# Tuning a helical minibinder against the UPF0235 protein GX563_11115

The target is the UPF0235 protein GX563_11115 from Candidatus Bathyarchaeota: MSIKETNSGVILSIFVKPNSAKFRIELDGDELVVYATEEPERGKVNKEIIKELTKLFHAPVDLVSGSTSKEKKLFIQGVGVQEVQRLLQK

The starting design is a minibinder of 89 residues: SEELEDALVLLNRIGFIVVVEQDKEKVKKAMEEIEEMAKEVELSGEMKEVIKKMLEVLREIVEKGFSKEAIKELARLLRRFIYLVYSSQ

Predicted starting complex, target first:
């Protein structure tokens, strides 16, 4: 499950495709794909993802695993699964 | 602005440290990073006040530990800062 509830927020499991023309998120069934615009080096993609998701959710977002992997896990503090799902459907 | 969003990334990391890792030494290092960021990034009066209060909460955590009240106040201040960054467009 790409969206998992925790006691203090939500864990997002994502697959990252870098070097895209624009930032976008695609939720296809159970798979969450994030298209990032930055090149895949030296944390640029990670920083972009954190910034864009913080903007989307209006909540603190941080990377908890996968700093050098296209498969990443992010922690979103203080939100529920329903709110995350609603905002991802935009 | 890009500088404000970079500041936000730093502050989000601190939130994670406090809520999940609860590592006093990392909190101390984070406080130094916030102080340096505040000197270089152009912050509104409201943003400066939020940062000041965050540093006070972080200092209390370093001195007295990770109380539920301090963690909750930091979370509130983080969300306030996010609101200020993205609602001032």
């Amino acid at each position: 499950m790409s969206i998992k509830e925790t006691n203090s927020g939500v864990i997002l499991s994502i697959f990252v495709k870098p070097n895209s023309a624009k930032f976008r998120i695609e939720l296809d069934g159970d798979e969450l794909v994030v298209y990032a615009t930055e090149e895949p080096e030296r944390g640029k993609v990670n920083k972009e993802i954190i910034k864009e998701l913080t903007k989307l959710f209006h909540a603190p977002v941080d990377l908890v695993s996968g700093s050098t992997s296209k498969e990443k896990k992010l922690f979103i503090q203080g939100v529920g699964v329903q709110e995350v799902q609603r905002l991802l459907q935009k | 602005s890009e500088e404000l969003e970079d500041a936000l990334v730093l502050l989000n990391r601190i939130g994670f440290i406090v809520v999940v890792e609860q590592d006093k030494e990392k909190v101390k290092k984070a406080m130094e990073e916030i102080e340096e960021m505040a000197k270089e990034v152009e912050l509104s009066g409201e943003m400066k006040e939020v940062i000041k209060k965050m540093l006070e909460v972080l200092r209390e955590i370093v001195e007295k530990g990770f109380s539920k009240e301090a963690i909750k106040e930091l979370a509130r201040l983080l969300r306030r800062f996010i609101y200020l960054v993205y609602s001032s467009q």

The site spans a target helix carrying K47, I50, K51, T54 and K55, a loop formed by H58, A59 and P60, and strands that present V61, D62, V64 and F75. Helix 1 of the binder reaches from the target helix to the strands, while helix 4 meets the target helix and the loop.

All structures and binding effects described here are inferred by computation, not observed. Each mutant is built from the best design so far, called the reference, and compared with it. The starting design is the first reference.

## The H58 loop and the lysine pair

The first substitution is R79V, in helix 4, where the binder's arginine donates a hydrogen bond to the backbone of target H58. Predicted affinity for the target worsens, so R79 stays.

Valine only grazes H58, and binder L8 also loses its contact with target T54. The missing hydrogen bond is a likely cause, since a valine side chain is short and has no donor.

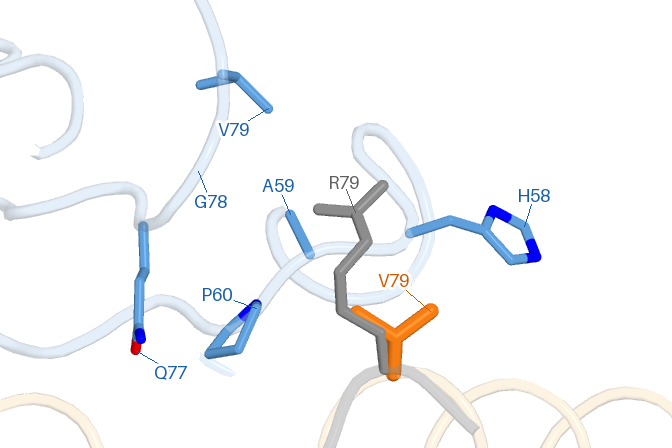
R79V beside target H58, A59, P60, Q77 and G78, with the old side chain in gray, the new one in orange and the target's residues in blue. Throughout, dashed lines are the polar contacts of just the one model drawn; some don't hold up in repeat predictions, and the text doesn't count them.

D6W replaces a helix 1 aspartate that forms salt bridges with target K47 and K51. It deserves a look because it greatly impairs modelled binding, and it is set aside.

The tryptophan finds no lasting partner on the target. A carboxylate complements the positive charge of neighboring lysines, and a larger, neutral surface apparently cannot make up for it.

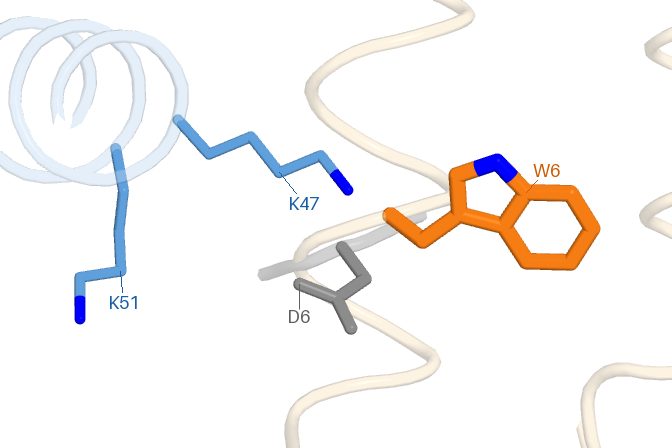
D6W with target K47 and K51.

E2Q removes a negative charge one helical turn earlier, from a glutamate that only brushes target K51. The binder carrying it roughly matches the reference in predicted binding, and E2 is kept.

Glutamine makes the same glancing contact. The contrast with D6 suggests that an acidic residue matters most when it actually pairs with a lysine.

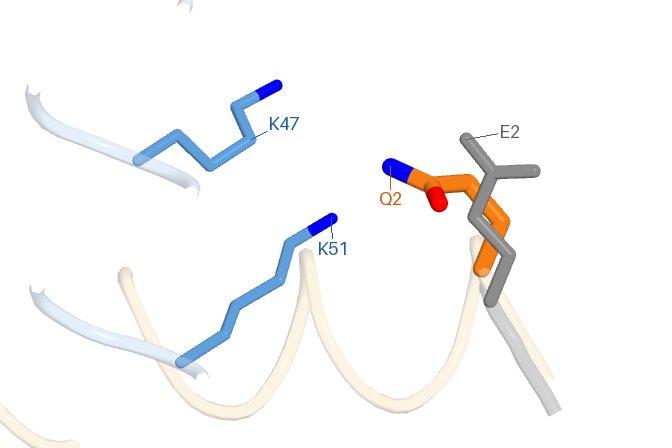
E2Q with target K47 and K51.

## Helix 1 along the target helix and strand

N12L alters the middle of the interface, where the binder's asparagine hydrogen-bonds to target T54 and the backbone of V61 while resting against P60 and V61. Upon this substitution, the complex is predicted to form far less readily, so N12 is retained.

The mutant cannot be placed reliably on the target, which leaves its contacts unknown. Leucine is close to asparagine in size but lacks the amide, so lost hydrogen bonding is the probable cost.

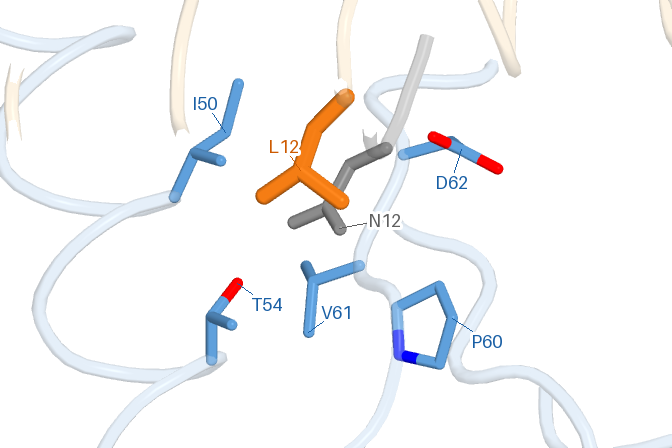
N12L among target I50, T54, P60, V61 and D62.

V9Q puts a polar side chain in place of a valine that lies against target I50 and K51. Computed affinity falls sharply, and the substitution is dropped.

Glutamine touches target K47 and I50 and hydrogen-bonds to the K47 backbone, but binder Y86 loses its hydrogen bond to the backbone of target K51. This spot seems to suit a compact nonpolar group, and gaining a hydrogen bond does not guarantee a better interface.

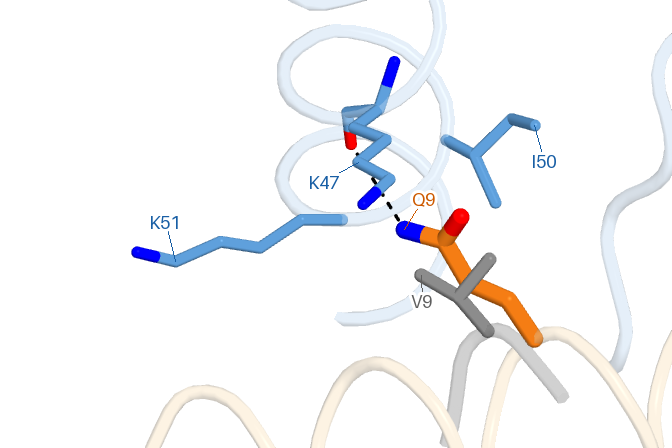
V9Q with target K47, I50 and K51.

N12D turns the amide that bonds to target T54 and the V61 backbone into a carboxylate. The mutant is instructive because it severely weakens predicted binding, leaving the reference unchanged.

No dependable arrangement of the complex emerges. Aspartate keeps nearly the same shape, but it adds a charge and its side chain cannot donate a hydrogen bond. Either difference could be responsible.

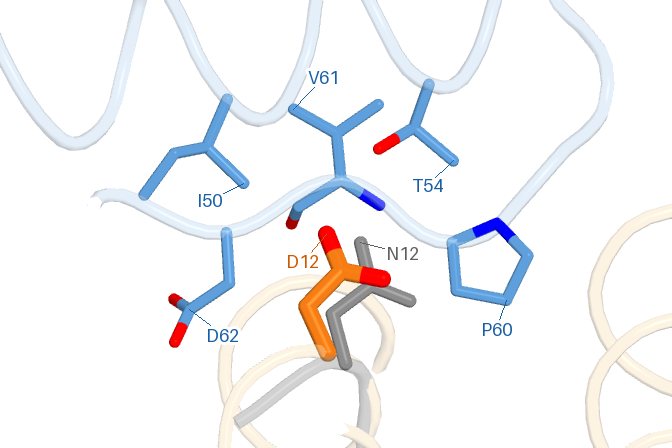
N12D laid onto the earlier design's pose, with target I50, T54, P60, V61 and D62.

V9Y/R13Y replaces both the valine against target I50 and K51 and the arginine that forms a salt bridge with target D62. This binder falls far short of the reference in modelled binding, and neither tyrosine is kept.

Its position on the target is uncertain. Crowding at position 9 and loss of the charge pair at position 13 are both plausible, but this mutant cannot separate them.

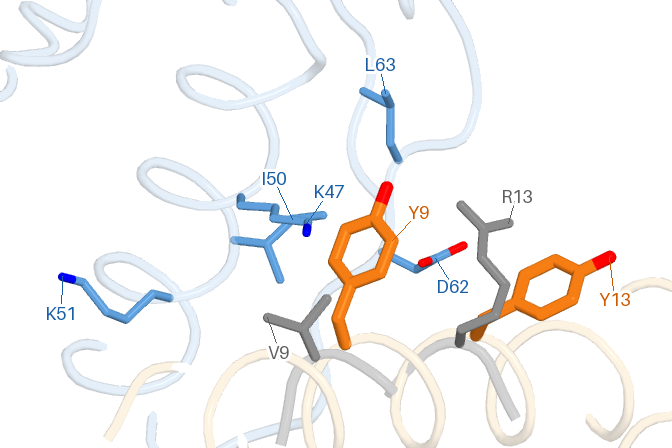
V9Y/R13Y with target K47, I50, K51, D62 and L63.

D6T exchanges the aspartate that pairs with target K47 and K51 for a small, neutral, polar residue. With threonine here, the complex is expected to form much less readily, so D6 remains.

The model gives no trustworthy contacts to inspect. Threonine and tryptophan differ widely in size yet both fare badly, which points to the missing negative charge as the common cause.

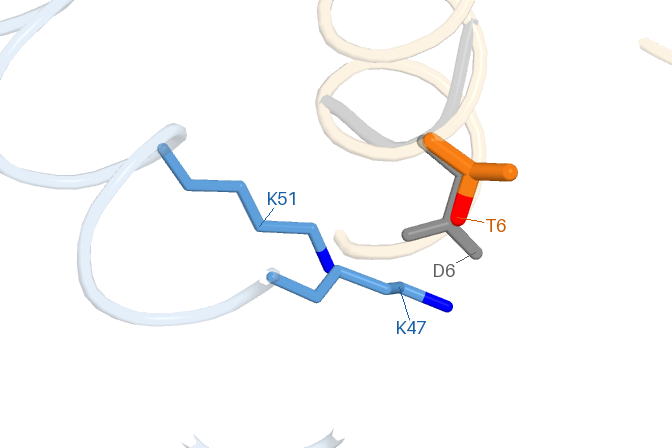
D6T laid onto the earlier design's pose, with target K47 and K51.

## Around T54 and P60

N12L/R79L places leucines where the binder hydrogen-bonds to target T54 and V61 through N12, and to the H58 backbone through R79. Predicted affinity drops steeply, and the pair is discarded.

The binding geometry is unresolved. N12L alone already produces a large loss, so this mutant says little about leucine at position 79.

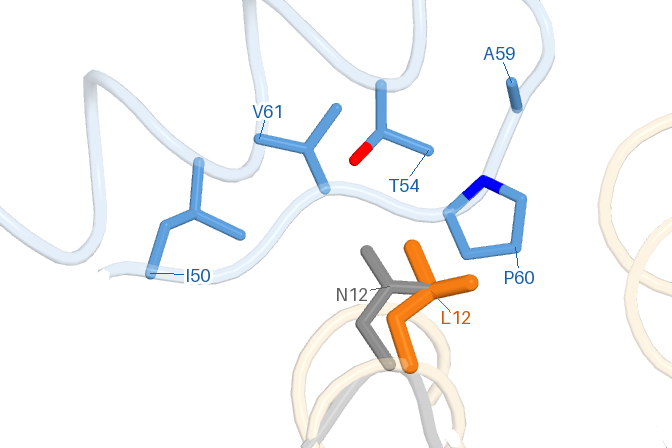
N12L from the double mutant, laid onto the earlier design's pose, with target I50, T54, A59, P60 and V61.

N12W brings a large aromatic ring to the asparagine's place among target T54, P60 and V61. It merits attention because it strongly impairs computed binding, and it is not adopted.

Again there is no credible placement. With aliphatic, acidic and aromatic replacements all disfavored, the likeliest requirement is a small neutral amide that can both donate and accept hydrogen bonds.

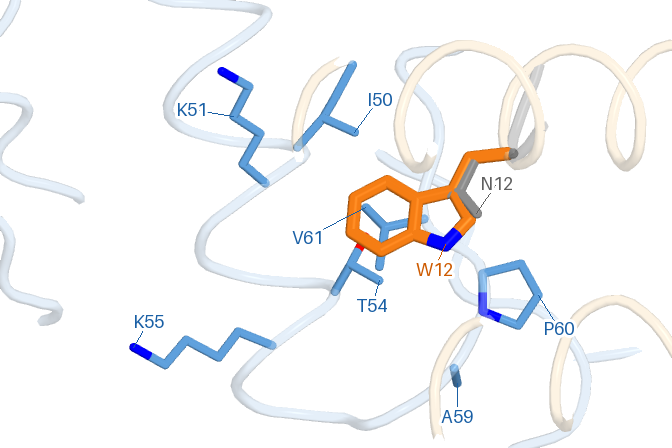
N12W laid onto the earlier design's pose, with target residues including I50, T54, P60 and V61.

I82E introduces a charge into helix 4, where the isoleucine nestles against target T54, H58, A59 and P60. The resulting binder is predicted to underperform the reference by a wide margin, so I82 stays.

The model settles on no convincing complex. Glutamate would probably give up nonpolar packing and shed bound water without gaining a good charge partner in return.

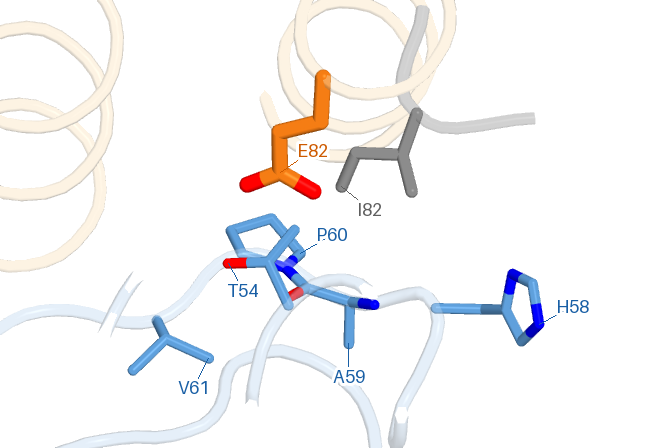
I82E with target T54, H58, A59, P60 and V61.

## The strand surface at D62

F16H swaps one ring for another in helix 1, where the phenylalanine covers target D62, V64 and F75. Upon this change, the modelled complex forms about as readily, and the reference keeps F16.

Histidine touches the same residues and adds a hydrogen bond to D62. A flat ring may be the main need here, with the new bond perhaps offsetting the lower hydrophobicity.

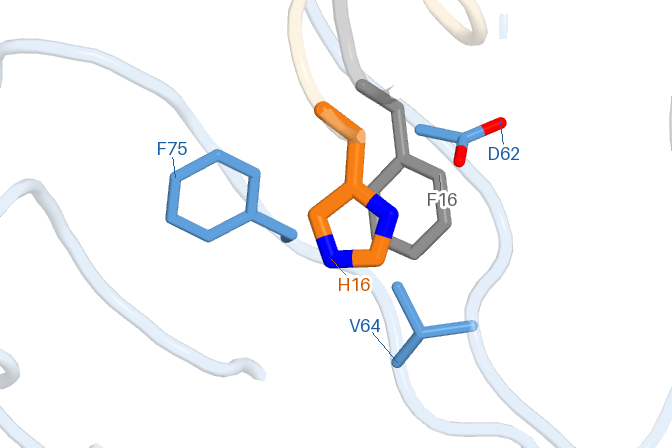
F16H with target D62, V64 and F75.

R13L replaces the arginine of the salt bridge to target D62, this time as a single substitution. Expected affinity is much lower, so R13 is retained.

Leucine makes only faint contact with D62. The result suggests that the charge pair matters in its own right, mirroring the one between binder D6 and the target lysines.

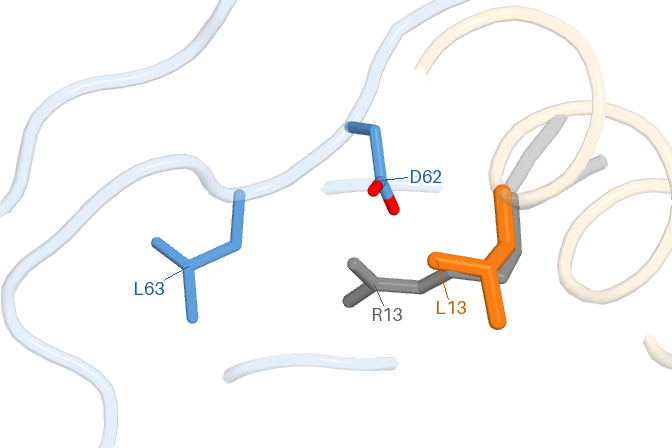
R13L with target D62 and L63.

## The surface near F75 and Q77

A75Y enlarges a helix 4 alanine that scarcely reaches target Q77. It deserves a look because it greatly improves predicted binding, and this mutant becomes the reference.

The tyrosine lies against target P60, Q77 and G78 and hydrogen-bonds to the G78 backbone. Aromatic rings stack well on proline, and a hydroxyl can engage an exposed backbone group. The gain probably comes from covering surface that alanine leaves unused.

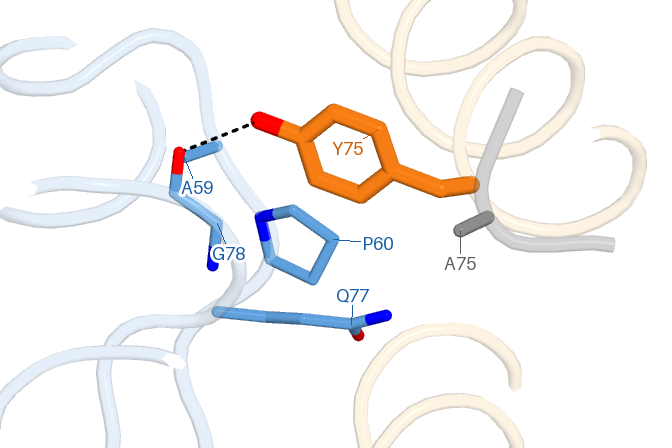
A75Y with target A59, P60, Q77 and G78.

G15L/V20W, built on the A75Y reference, enlarges two helix 1 residues: a glycine in marginal contact with target Q77 and a valine resting on target F75. This binder trails the reference badly in computed binding, and both substitutions are dropped.

Leucine now meets target P60 and Q77, and tryptophan stays on F75. Elsewhere, binder L8, V9 and R13 lose their packing against target T54, I50 and D62, respectively. The added bulk may shift helix 1 out of its seat, though neither substitution can be blamed alone.

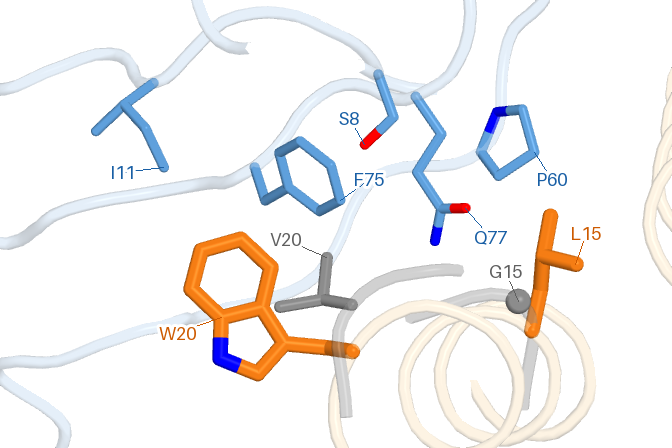
G15L/V20W with target S8, I11, P60, F75 and Q77.

## The rim at H58 and K51

R79V is now made in the presence of Y75, with the arginine still hydrogen-bonded to the backbone of target H58. After the substitution, the complex is predicted to form about as readily as with the reference, which keeps R79.

Valine only skims target H58 and P60. The substitution that hurts the starting design is tolerated here, perhaps because nearby Y75 now helps anchor helix 4. An outcome can depend on the sequence around it.

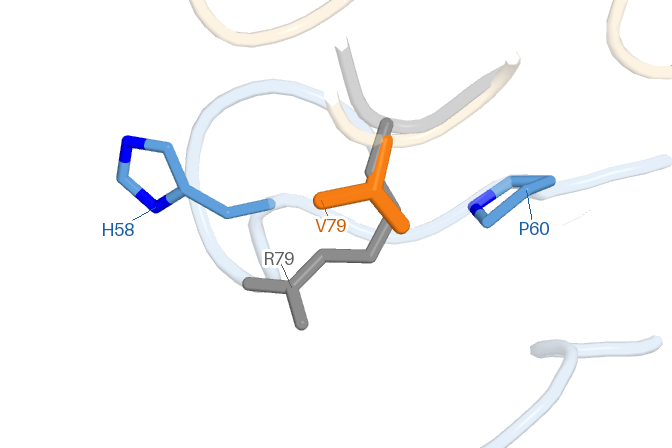
R79V with target H58 and P60.

E5D/Y83D shortens a helix 1 glutamate that lies against target K51 and forms a salt bridge with it, and replaces a helix 4 tyrosine that has no stable target contact. Predicted affinity improves, and the double mutant becomes the reference.

D5 keeps the salt bridge and contacts both K47 and K51, while D83 just brushes target H58. Binder V19 gains contacts with target S8 and F75, and binder R79 gains a further hydrogen bond to H58. The shorter acid may fit the lysines better, or D83 may help orient R79, but neither substitution is tested alone. The local contacts do not explain the change at V19.

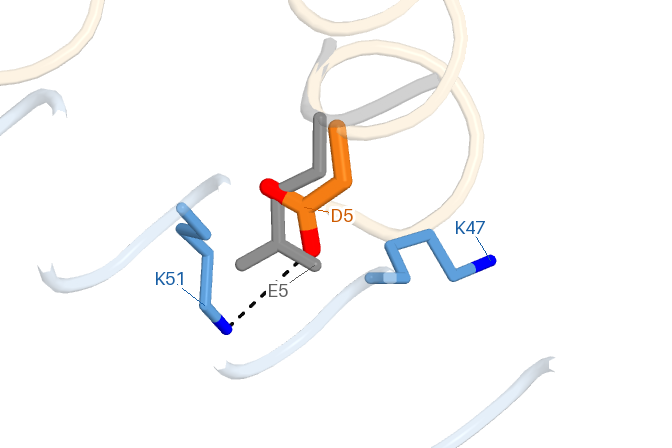
E5D from the double mutant, with target K47 and K51.

## The whole interface

The best design carries E5D/A75Y/Y83D and is predicted to bind far better than the starting design, with a confidently modelled interface.

Its sequence is: SEELDDALVLLNRIGFIVVVEQDKEKVKKAMEEIEEMAKEVELSGEMKEVIKKMLEVLREIVEKGFSKEAIKELYRLLRRFIDLVYSSQ

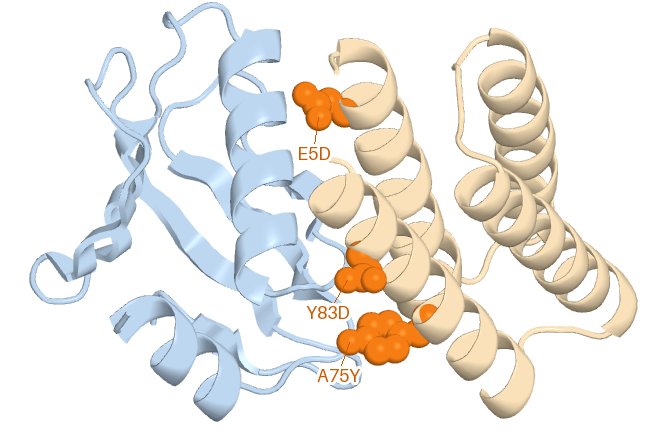
The whole final complex, with the target in pale blue, the binder in pale orange and the side chains that differ from the start as orange spheres.

On helix 1, the predictions favor asparagine at position 12, bonded to target T54 and the V61 backbone, with complementary charges on either side. On one side D6 faces the target lysines K47 and K51, joined in the final design by E2 and D5. On the other, R13 pairs with target D62. A compact nonpolar residue suits position 9, against target I50, and either phenylalanine or histidine serves at position 16.

On helix 4, they favor a nonpolar isoleucine at position 82 against the target's H58 loop, and a tyrosine at position 75 reaching target P60, Q77 and G78. That tyrosine is the only gain traced to a single substitution, and once it is present, position 79 tolerates valine. Aspartates at positions 5 and 83 are supported only as a pair.

The predictions argue against neutralizing D6 or R13, replacing N12, placing a long polar or charged side chain at position 9 or 82, and enlarging positions 15 and 20 together. They favor adding contact where the binder has room while leaving the existing hydrogen bonds and charge pairs in place.